The target is a 3'-5' exonuclease from a Thermoplasmatota archaeon.

Target sequence: MMYLFVDTETTGLPPSHPSHLAQWPRLVQLGWILSEETGEVIMQDTAIVRPEGYYIPDRVTRIHGISTQQAYQQGISLNDALQRLTQALRFSHYLIGHNIDYDYHVLLAEFHRKHIDTLFSNYPRFCTMKSPQVMEFVRIMRGTNHRQYPKLSDLYRLLFDERVQQAHDALADAKTCADCFFQLKKIGVI

Starting minibinder sequence: MRDRRFERDRRVFRALFALFEALKERLRENNGDGDSEDFRAVLRLLQLVFKRVYRRFIRRRKEERR

Computed backbone of the complex, before any changes:
């Protein structure tokens, strides 16, 4: 069993109508980690993605630290980023992320824009944010019955009693998600 | 030997988590009667026990990494 942990930084918020792929925000940074089910990391990658006919709004740059100018100077082509991801997908059985449906649709829209036929359609997914068992663990540790979804940094703090060192970087966030996932498995929550 | 201690702790977490879920399900079925207050008190106690046991488990795991 192989797991692919994925996180993205993007140009904005999900669309009002999720079925409209062209409305999804654009990929700015991709991070992923391919792991065995034991937690052993087989492969990982991170890439800033060069914009293609769009810009990165200042408000999202303030969140993830990546400006349009930086993405042009340091980014790889979208096609190259998607090809690297595709190779990792061939070895994986589950896509895992914190609110993974968001990242899934951002990436699916990019595959569609590039007319790349992909294994990504209907790919099995696990969400560390929306899982009922994860939510129950969070409610227990918070001492509340609120149904509010945890931020990834909050989940990490509840699981490890430590603060995350780095946030809003795609590979760092994928690593944080992987750490949470394997800890939840280790203690029998999932 | 350390693996055996970990497996015992894991069994405790699974049991506490399963008991918590079972009691919550029972409360949903019996909502609004006087026995519901006793079940809610037990759930609050279970939350405290789970939290305390888990934090001690994490402290031990941190010490083992050193």
């Amino acid at each position: 069993m192989m797991y692919l942990f994925v996180d993205t930084e993007t140009t904005g918020l999900p669309p009002s109508h999720p079925s409209h792929l062209a409305q999804w925000p654009r990929l700015v940074q991709l991070g992923w980690i391919l792991s065995e089910e034991t937690g052993e990391v087989i492969m990982q990658d991170t890439a800033i993605v060069r914009p293609e006919g769009y810009y990165i709004p200042d408000r999202v740059t303030r969140i993830h630290g990546i400006s349009t100018q930086q993405a042009y100077q340091q980014g790889i082509s979208l096609n190259d980023a998607l090809q690297r991801l595709t190779q990792a997908l061939r070895f994986s059985h589950y896509l895992i992320g914190h609110n993974i449906d968001y990242d899934y649709h951002v990436l699916l829209a990019e595959f569609h824009r590039k007319h790349i036929d992909t294994l990504f359609s209907n790919y099995p997914r696990f969400c560390t944010m929306k899982s009922p068992q994860v939510m129950e663990f969070v409610r227990i540790m918070r001492g509340t019955n609120h149904r509010q979804y945890p931020k990834l940094s909050d989940l990490y703090r509840l699981l490890f009693d430590e603060r995350v060192q780095q946030a809003h970087d795609a590979l760092a966030d994928a690593k944080t998600c992987a750490d949470c996932f394997f800890q939840l498995k280790k203690i029998g929550v999932i | 030997m350390r693996d055996r201690r970990f497996e015992r702790d894991r069994r405790v977490f699974r049991a506490l988590f399963a008991l918590f879920e079972a009691l919550k399900e029972r409360l949903r079925e019996n909502n609004g009667d006087g026995d519901s207050e006793d079940f809610r008190a037990v759930l609050r106690l279970l939350q405290l026990v789970f939290k305390r046991v888990y934090r001690r488990f994490i402290r031990r795991r941190k010490e083992e990494r050193r």

All structures and changes in binding described here come from prediction, and none from measurement.

## Design 1: F17Q

How does F17Q look for binding? Poor; predicted binding deteriorates. In the binder's first helix, Phe17 lies against the target's Gln133, Glu136, Phe137, Ile140 and Val189. With glutamine there, the binder cannot be placed with confidence, so the new contacts are unknown. A polar amide is probably a poor replacement for a broad ring on this partly hydrophobic patch. The starting design remains the running best.

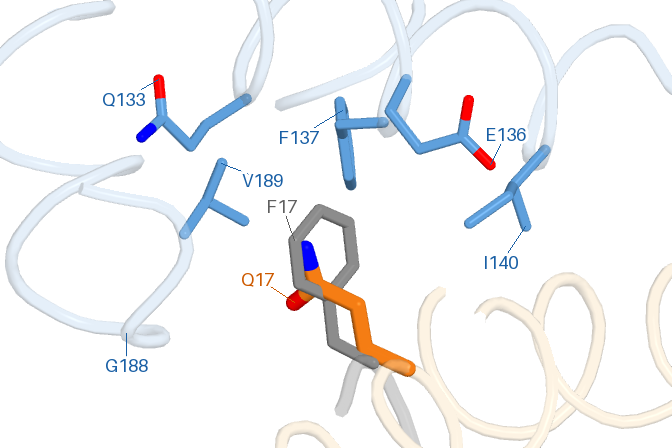
F17Q near the target's Gln133, Glu136, Phe137, Ile140 and Val189, with the old side chain gray, the new one orange and target residues blue. Here and below, any dashes link polar atoms that lie close in one sampled model; the text follows the consensus of the predictions, so the two can differ.

## Design 2: F20V

If F20V went into the binder, would the complex be more or less stable? Much more stable, by prediction. Phe20, in the first helix, touches the target's Glu136 and Ile140, whereas valine reaches only Glu136.

Elsewhere, the binder's Arg14 gains a hydrogen bond to the target's Lys185 backbone, its Gln47 bonds to Glu136, and its Arg55 meets Met141. Binder Arg61 no longer sits near the like-charged Lys186, although Phe57 loses contact with target Ile187 and Lys62 loses its bond to the Phe160 backbone. The smaller side chain may let both helices settle more comfortably. F20V is carried forward as the running best.

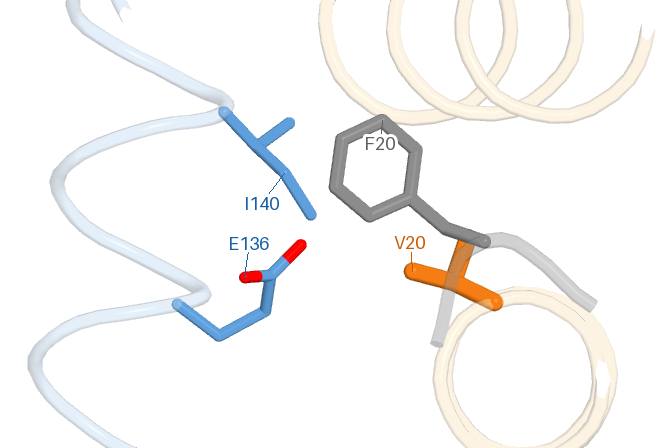
F20V beside the target's Glu136 and Ile140.

## Design 3: K51R

Weaker or stronger: the binder with K51R? Neither; predicted binding is about the same. Lys51, in the second helix, rests on the target's Met141 and hydrogen-bonds to its backbone. Arginine lacks that bond but lies against both Ile140 and Met141. Both side chains are long and positively charged, and the exchange of contacts appears to even out. Lys51 stays.

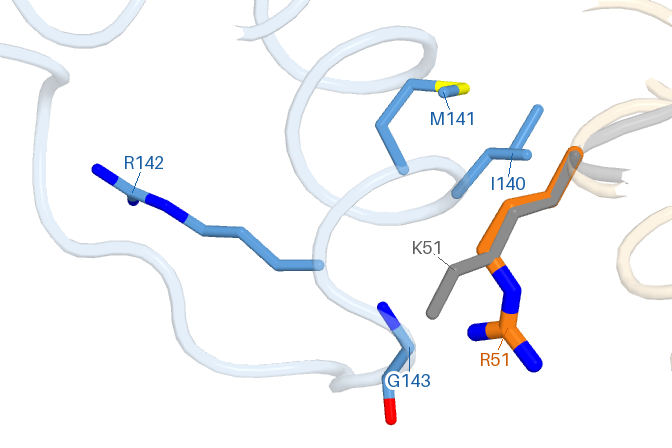
K51R beside the target's Ile140, Met141, Arg142 and Gly143.

## Design 4: V20Y

Hypothetically, would V20Y make this binder worse or better at binding the target? Worse, the prediction says. Val20 touches only the target's Glu136. Tyrosine touches Ile140 as well and hydrogen-bonds to Glu136 and Arg139, but the binder's Gln47 loses its own bond to Glu136.

That Gln47 bond is also missing with phenylalanine at position 20, which suggests that an aromatic ring here hinders the fit of its neighbors. Extra contacts at one position need not improve the whole interface. Val20 is kept.

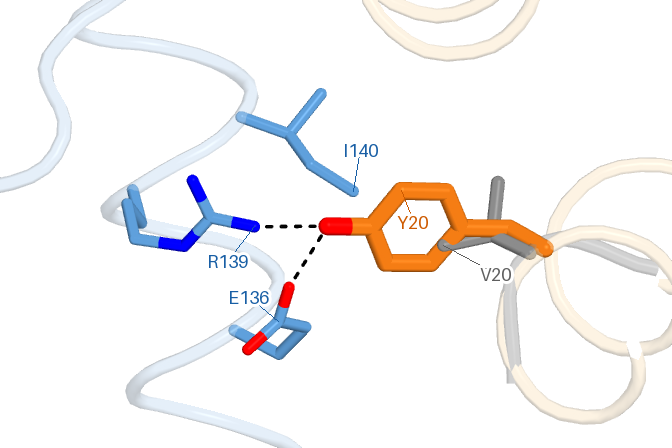
V20Y beside the target's Glu136, Arg139 and Ile140.

## Design 5: F50L

True or false: F50L would boost the binder's affinity for the target. False; predicted affinity goes down. From the second helix, Phe50 spans the target's Phe137, Ile140 and Met141. Leucine retains only Ile140, and a new contact between binder Phe13 and target Phe137 does not make up the difference. Leucine is hydrophobic too, but it seems to lack the reach and flat face needed to cover this patch. Phe50 stays.

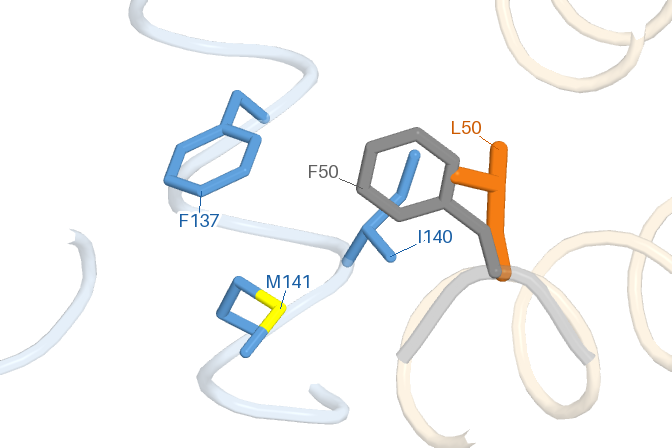
F50L beside the target's Phe137, Ile140 and Met141.

## Design 6: F50W

Predict the direction in which F50W shifts affinity for the target. Downward; affinity likely drops a long way. Tryptophan keeps phenylalanine's contacts with the target's Phe137 and Met141, but gives up Ile140 and reaches Ile187. Meanwhile the binder's Phe17 comes away from Phe137, and its Val20 from Glu136. The double ring is probably too bulky, disturbing the packing of the first helix. The running best is unchanged.

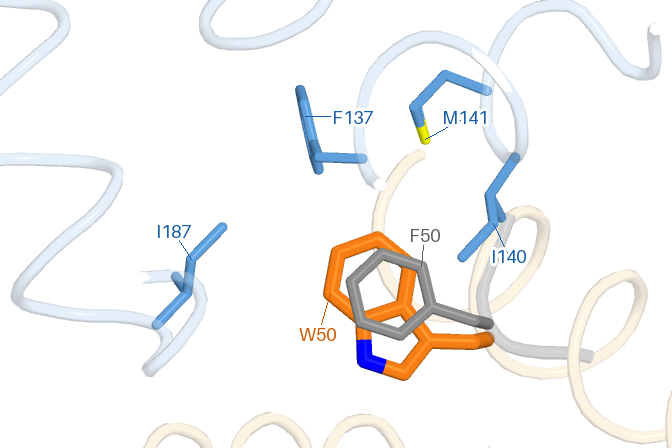
F50W among the target's Phe137, Ile140, Met141 and Ile187.

## Design 7: F13Y

How does F13Y look for binding? Very poor; predicted binding deteriorates sharply. Phe13, in the first helix, rests on the target's Ile187, and so does tyrosine. The binder's Arg59 even gains a salt bridge to the target's Asp161, so the contacts do not explain the loss. One possibility is that the added hydroxyl is shielded from water without finding a hydrogen-bond partner. Phe13 is retained.

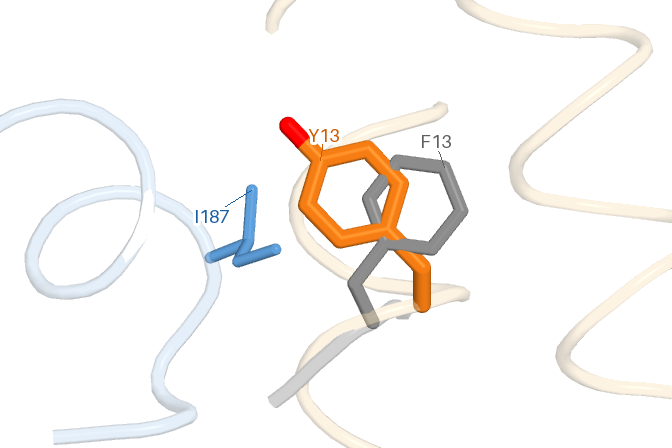
F13Y beside the target's Ile187.

## Design 8: E21M

With E21M in the binder, would the complex be more or less stable? It is predicted to be more stable. Glu21, in the first helix, places its negative charge near the target's equally negative Glu136. Methionine is neutral and flexible, and it lies against Gln133 and Glu136. The gain plausibly comes from relieving repulsion, adding packing, or both. The substitution is kept, making F20V+E21M the running best.

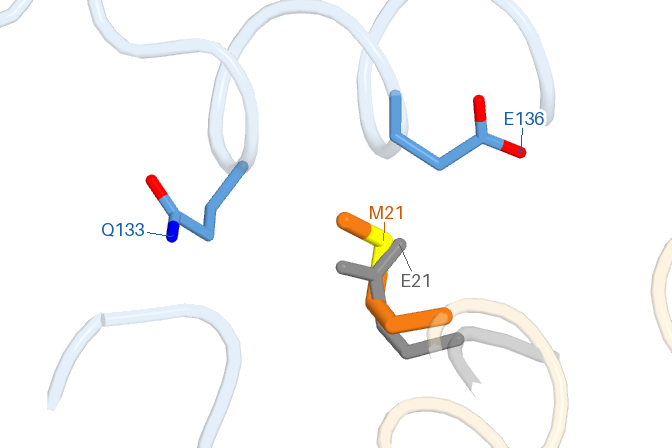
E21M beside the target's Gln133 and Glu136.

## Design 9: R14K

Weaker or stronger: the binder with R14K? Neither, as modelled. Arg14, in the first helix, hydrogen-bonds to the backbone of the target's Lys185 and Lys186 and touches Gly188. Lysine still touches Gly188, and in place of those bonds its backbone bonds to that of Ile187. Binder Lys62 also stops resting on target Asp161. Arginine's particular bonds appear to be replaceable, but the swap offers no advantage, so Arg14 stays.

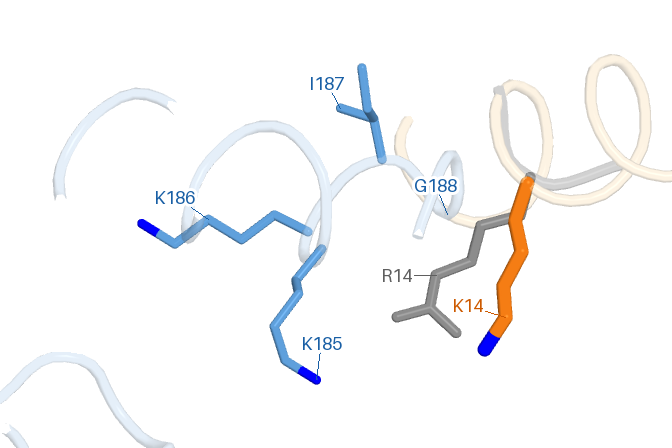
R14K beside the target's Lys185, Lys186, Ile187 and Gly188.

## Design 10: F50K

Would F50K, hypothetically, make this binder worse or better at binding? Far worse, according to the prediction. The ring that covers the target's Phe137, Ile140 and Met141 is gone, and no reliable placement emerges for the lysine version. A thin, charged side chain would presumably cover that greasy patch badly, and burying its charge would be costly. Phe50 remains.

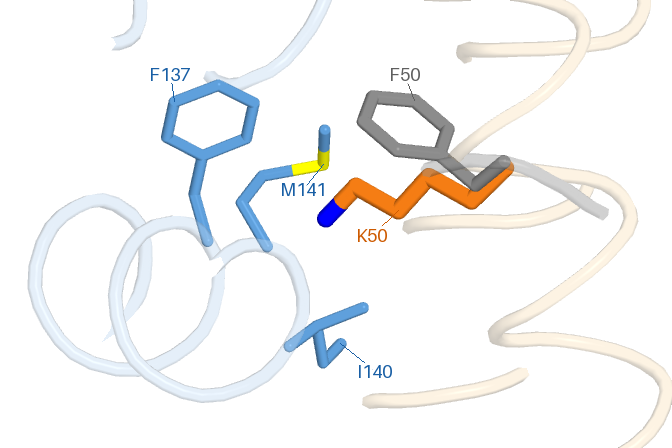
F50K near the target's Phe137, Ile140 and Met141.

## Design 11: R14E

True or false: R14E would raise affinity for the target. False; computed affinity stays about level. Glutamate loses arginine's hydrogen bonds to the target's Lys185 and Lys186 backbone and keeps the contact with Gly188, while binder Phe6 comes to rest on Lys186. Since even reversing the charge makes little difference, neither the positive charge nor those bonds seem essential. The substitution is not adopted.

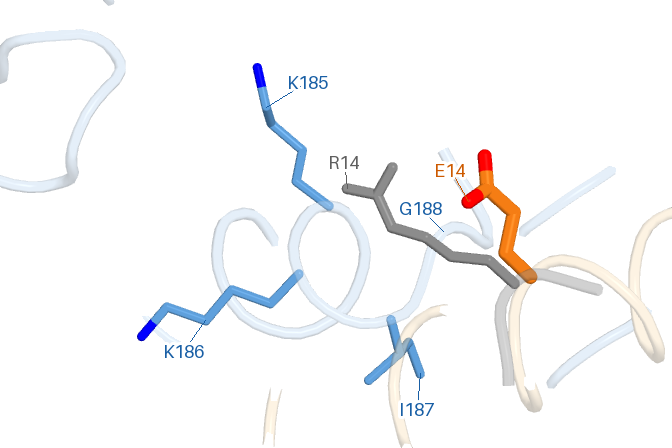
R14E beside the target's Lys185, Lys186, Ile187 and Gly188.

## Design 12: R14S

Predict which way R14S shifts affinity for the target. Neither way; affinity is likely about unchanged. Short serine makes none of arginine's backbone bonds and only grazes the target's Ile187 and Gly188. Binder Phe6 again picks up target Lys186. Length thus appears to matter as little as charge at position 14, perhaps because it lies at the rim of the interface. The running best keeps Arg14.

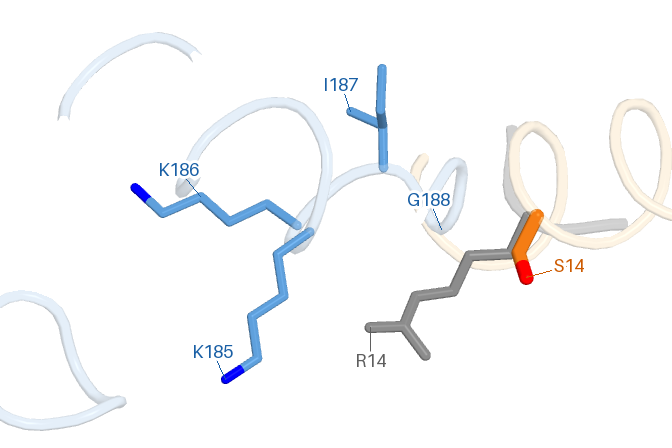
R14S beside the target's Lys185, Lys186, Ile187 and Gly188.

## Design 13: Y54K

How does Y54K look for binding? Very poor; modelled binding falls off steeply. Tyr54, in the second helix, nestles among the target's Phe137, Met141, Leu159 and Ile187, and hydrogen-bonds to Gln183 and the Leu159 backbone. Lysine instead lies along Leu159 and Asp161, forms a salt bridge with Asp161 and bonds to the Leu158 backbone.

The whole binder shifts. Its Phe13 picks up the target's Phe137, Met141 and Val189, while its Phe17 leaves Glu136 and Ile140, and its Arg14 loses the bond to Lys185. Tyrosine likely anchors the binder by combining hydrophobic packing with polar bonds, a role the salt bridge does not fill. Tyr54 stays.

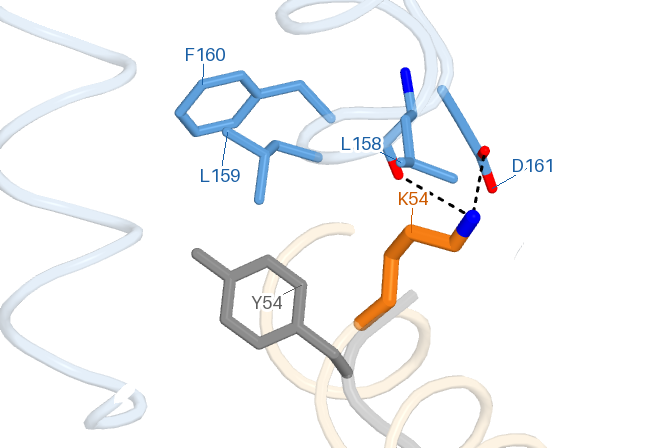
Y54K beside the target's Leu158, Leu159, Phe160 and Asp161, with the old binder laid onto the new pose.

## Design 14: K24D

If K24D went into the binder, would the complex be more or less stable? Less stable, by prediction. Lys24, in the first helix, lies against the target's Glu136 and forms a salt bridge with it, despite the nearby positive Arg139. Aspartate abandons Glu136 and pairs with the target's Arg147, which the binder's like-charged Arg28 now also approaches.

Binder Gln47 gains a hydrogen bond to Arg139, but Arg14 loses its bond to the target's Lys186 and Phe50 loses contact with Ile140. The new ion pair apparently cannot repay the loss of the old one and the disturbed packing. Lys24 is kept.

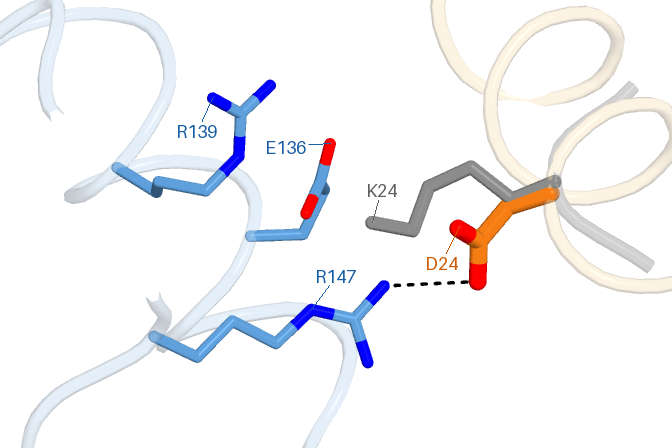
K24D with the target's Glu136, Arg139 and Arg147.

## Design 15: F50Y

Weaker or stronger: the binder with F50Y? Neither; the two are predicted to bind about equally. Like phenylalanine, tyrosine covers the target's Phe137, Ile140 and Met141, though binder Lys51 slips off Ile140. Set beside leucine, tryptophan and lysine, this suggests that position 50 needs a single aromatic ring and has room for a hydroxyl. With no clear gain, Phe50 stays.

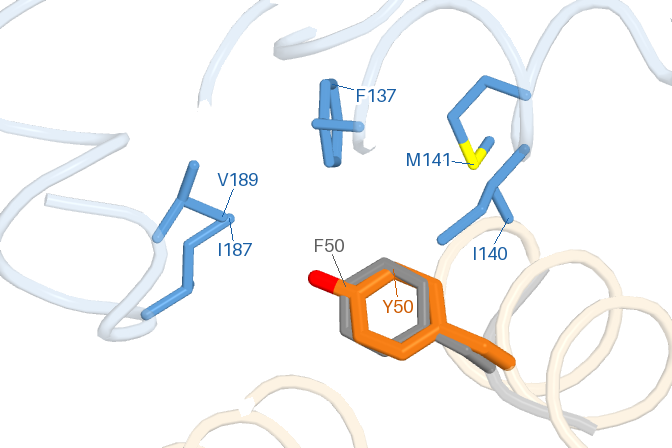
F50Y among the target's Phe137, Ile140, Met141, Ile187 and Val189.

## Design 16: R59K

Hypothetically, would R59K make this binder worse or better at binding the target? Neither better nor worse, in the prediction. At this second-helix position, neither arginine nor lysine keeps a lasting contact with the target. Elsewhere, binder Arg14 loses its bond to target Lys185 and binder Lys62 stops resting on Asp161, at no evident cost. That is unsurprising for a swap that preserves charge outside the main contact surface. Arg59 remains.

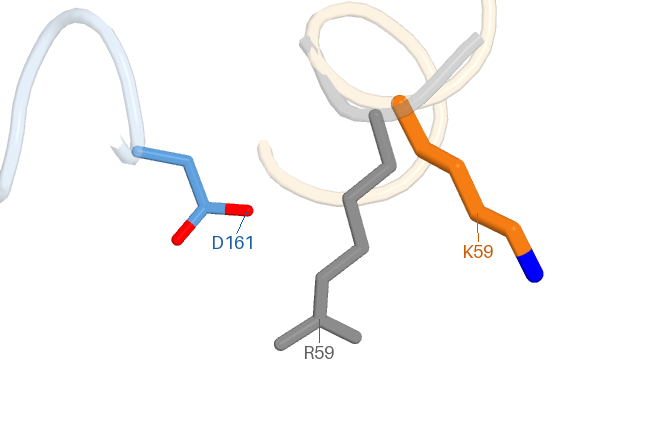
R59K with the target's Asp161.

## Design 17: R14H

True or false: R14H would boost the binder's affinity for the target. False; predicted affinity holds roughly steady. Histidine touches the target's Gly188 but lacks arginine's bonds to the Lys185 and Lys186 backbone. As with lysine, glutamate and serine, those bonds appear dispensable. The running best is unchanged.

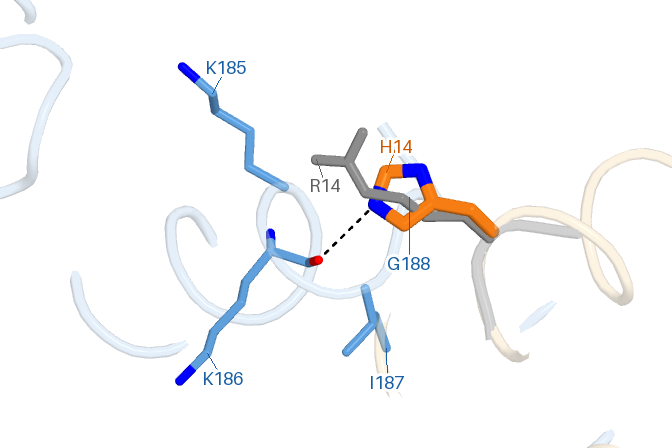
R14H beside the target's Lys185, Lys186, Ile187 and Gly188.

## What the target wants

The best design overall is F20V+E21M. It is predicted to bind far better than the starting design, and its interface is modelled with confidence.

Final sequence: MRDRRFERDRRVFRALFALVMALKERLRENNGDGDSEDFRAVLRLLQLVFKRVYRRFIRRRKEERR

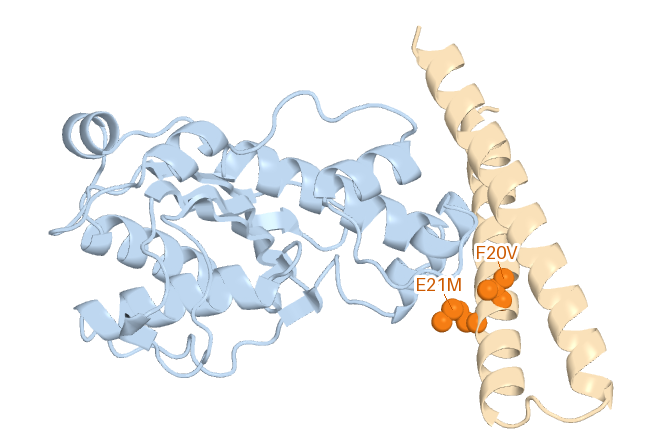
The whole final complex, with the target pale blue, the binder pale orange and the side chains that differ from the start as orange spheres.

The predictions favor an aromatic core on the binder, set against the target's Phe137, Ile140, Met141, Leu159, Ile187 and Val189. That means phenylalanine at positions 13 and 17, phenylalanine or tyrosine at 50, and tyrosine at 54, where it also makes hydrogen bonds. Around the target's Glu136, they favor a small side chain such as valine at binder position 20, a neutral one such as methionine at 21, and positively charged lysine at 24. Position 14 tolerates varied size and charge, and positions 51 and 59 accept either lysine or arginine.

The predictions argue against glutamine at 17, lysine at 50 or 54, a hydroxyl on the ring at 13, and a smaller or bulkier replacement for the ring at 50. Near the target's Glu136, they disfavor an aromatic ring at binder position 20 and acidic side chains at 21 or 24.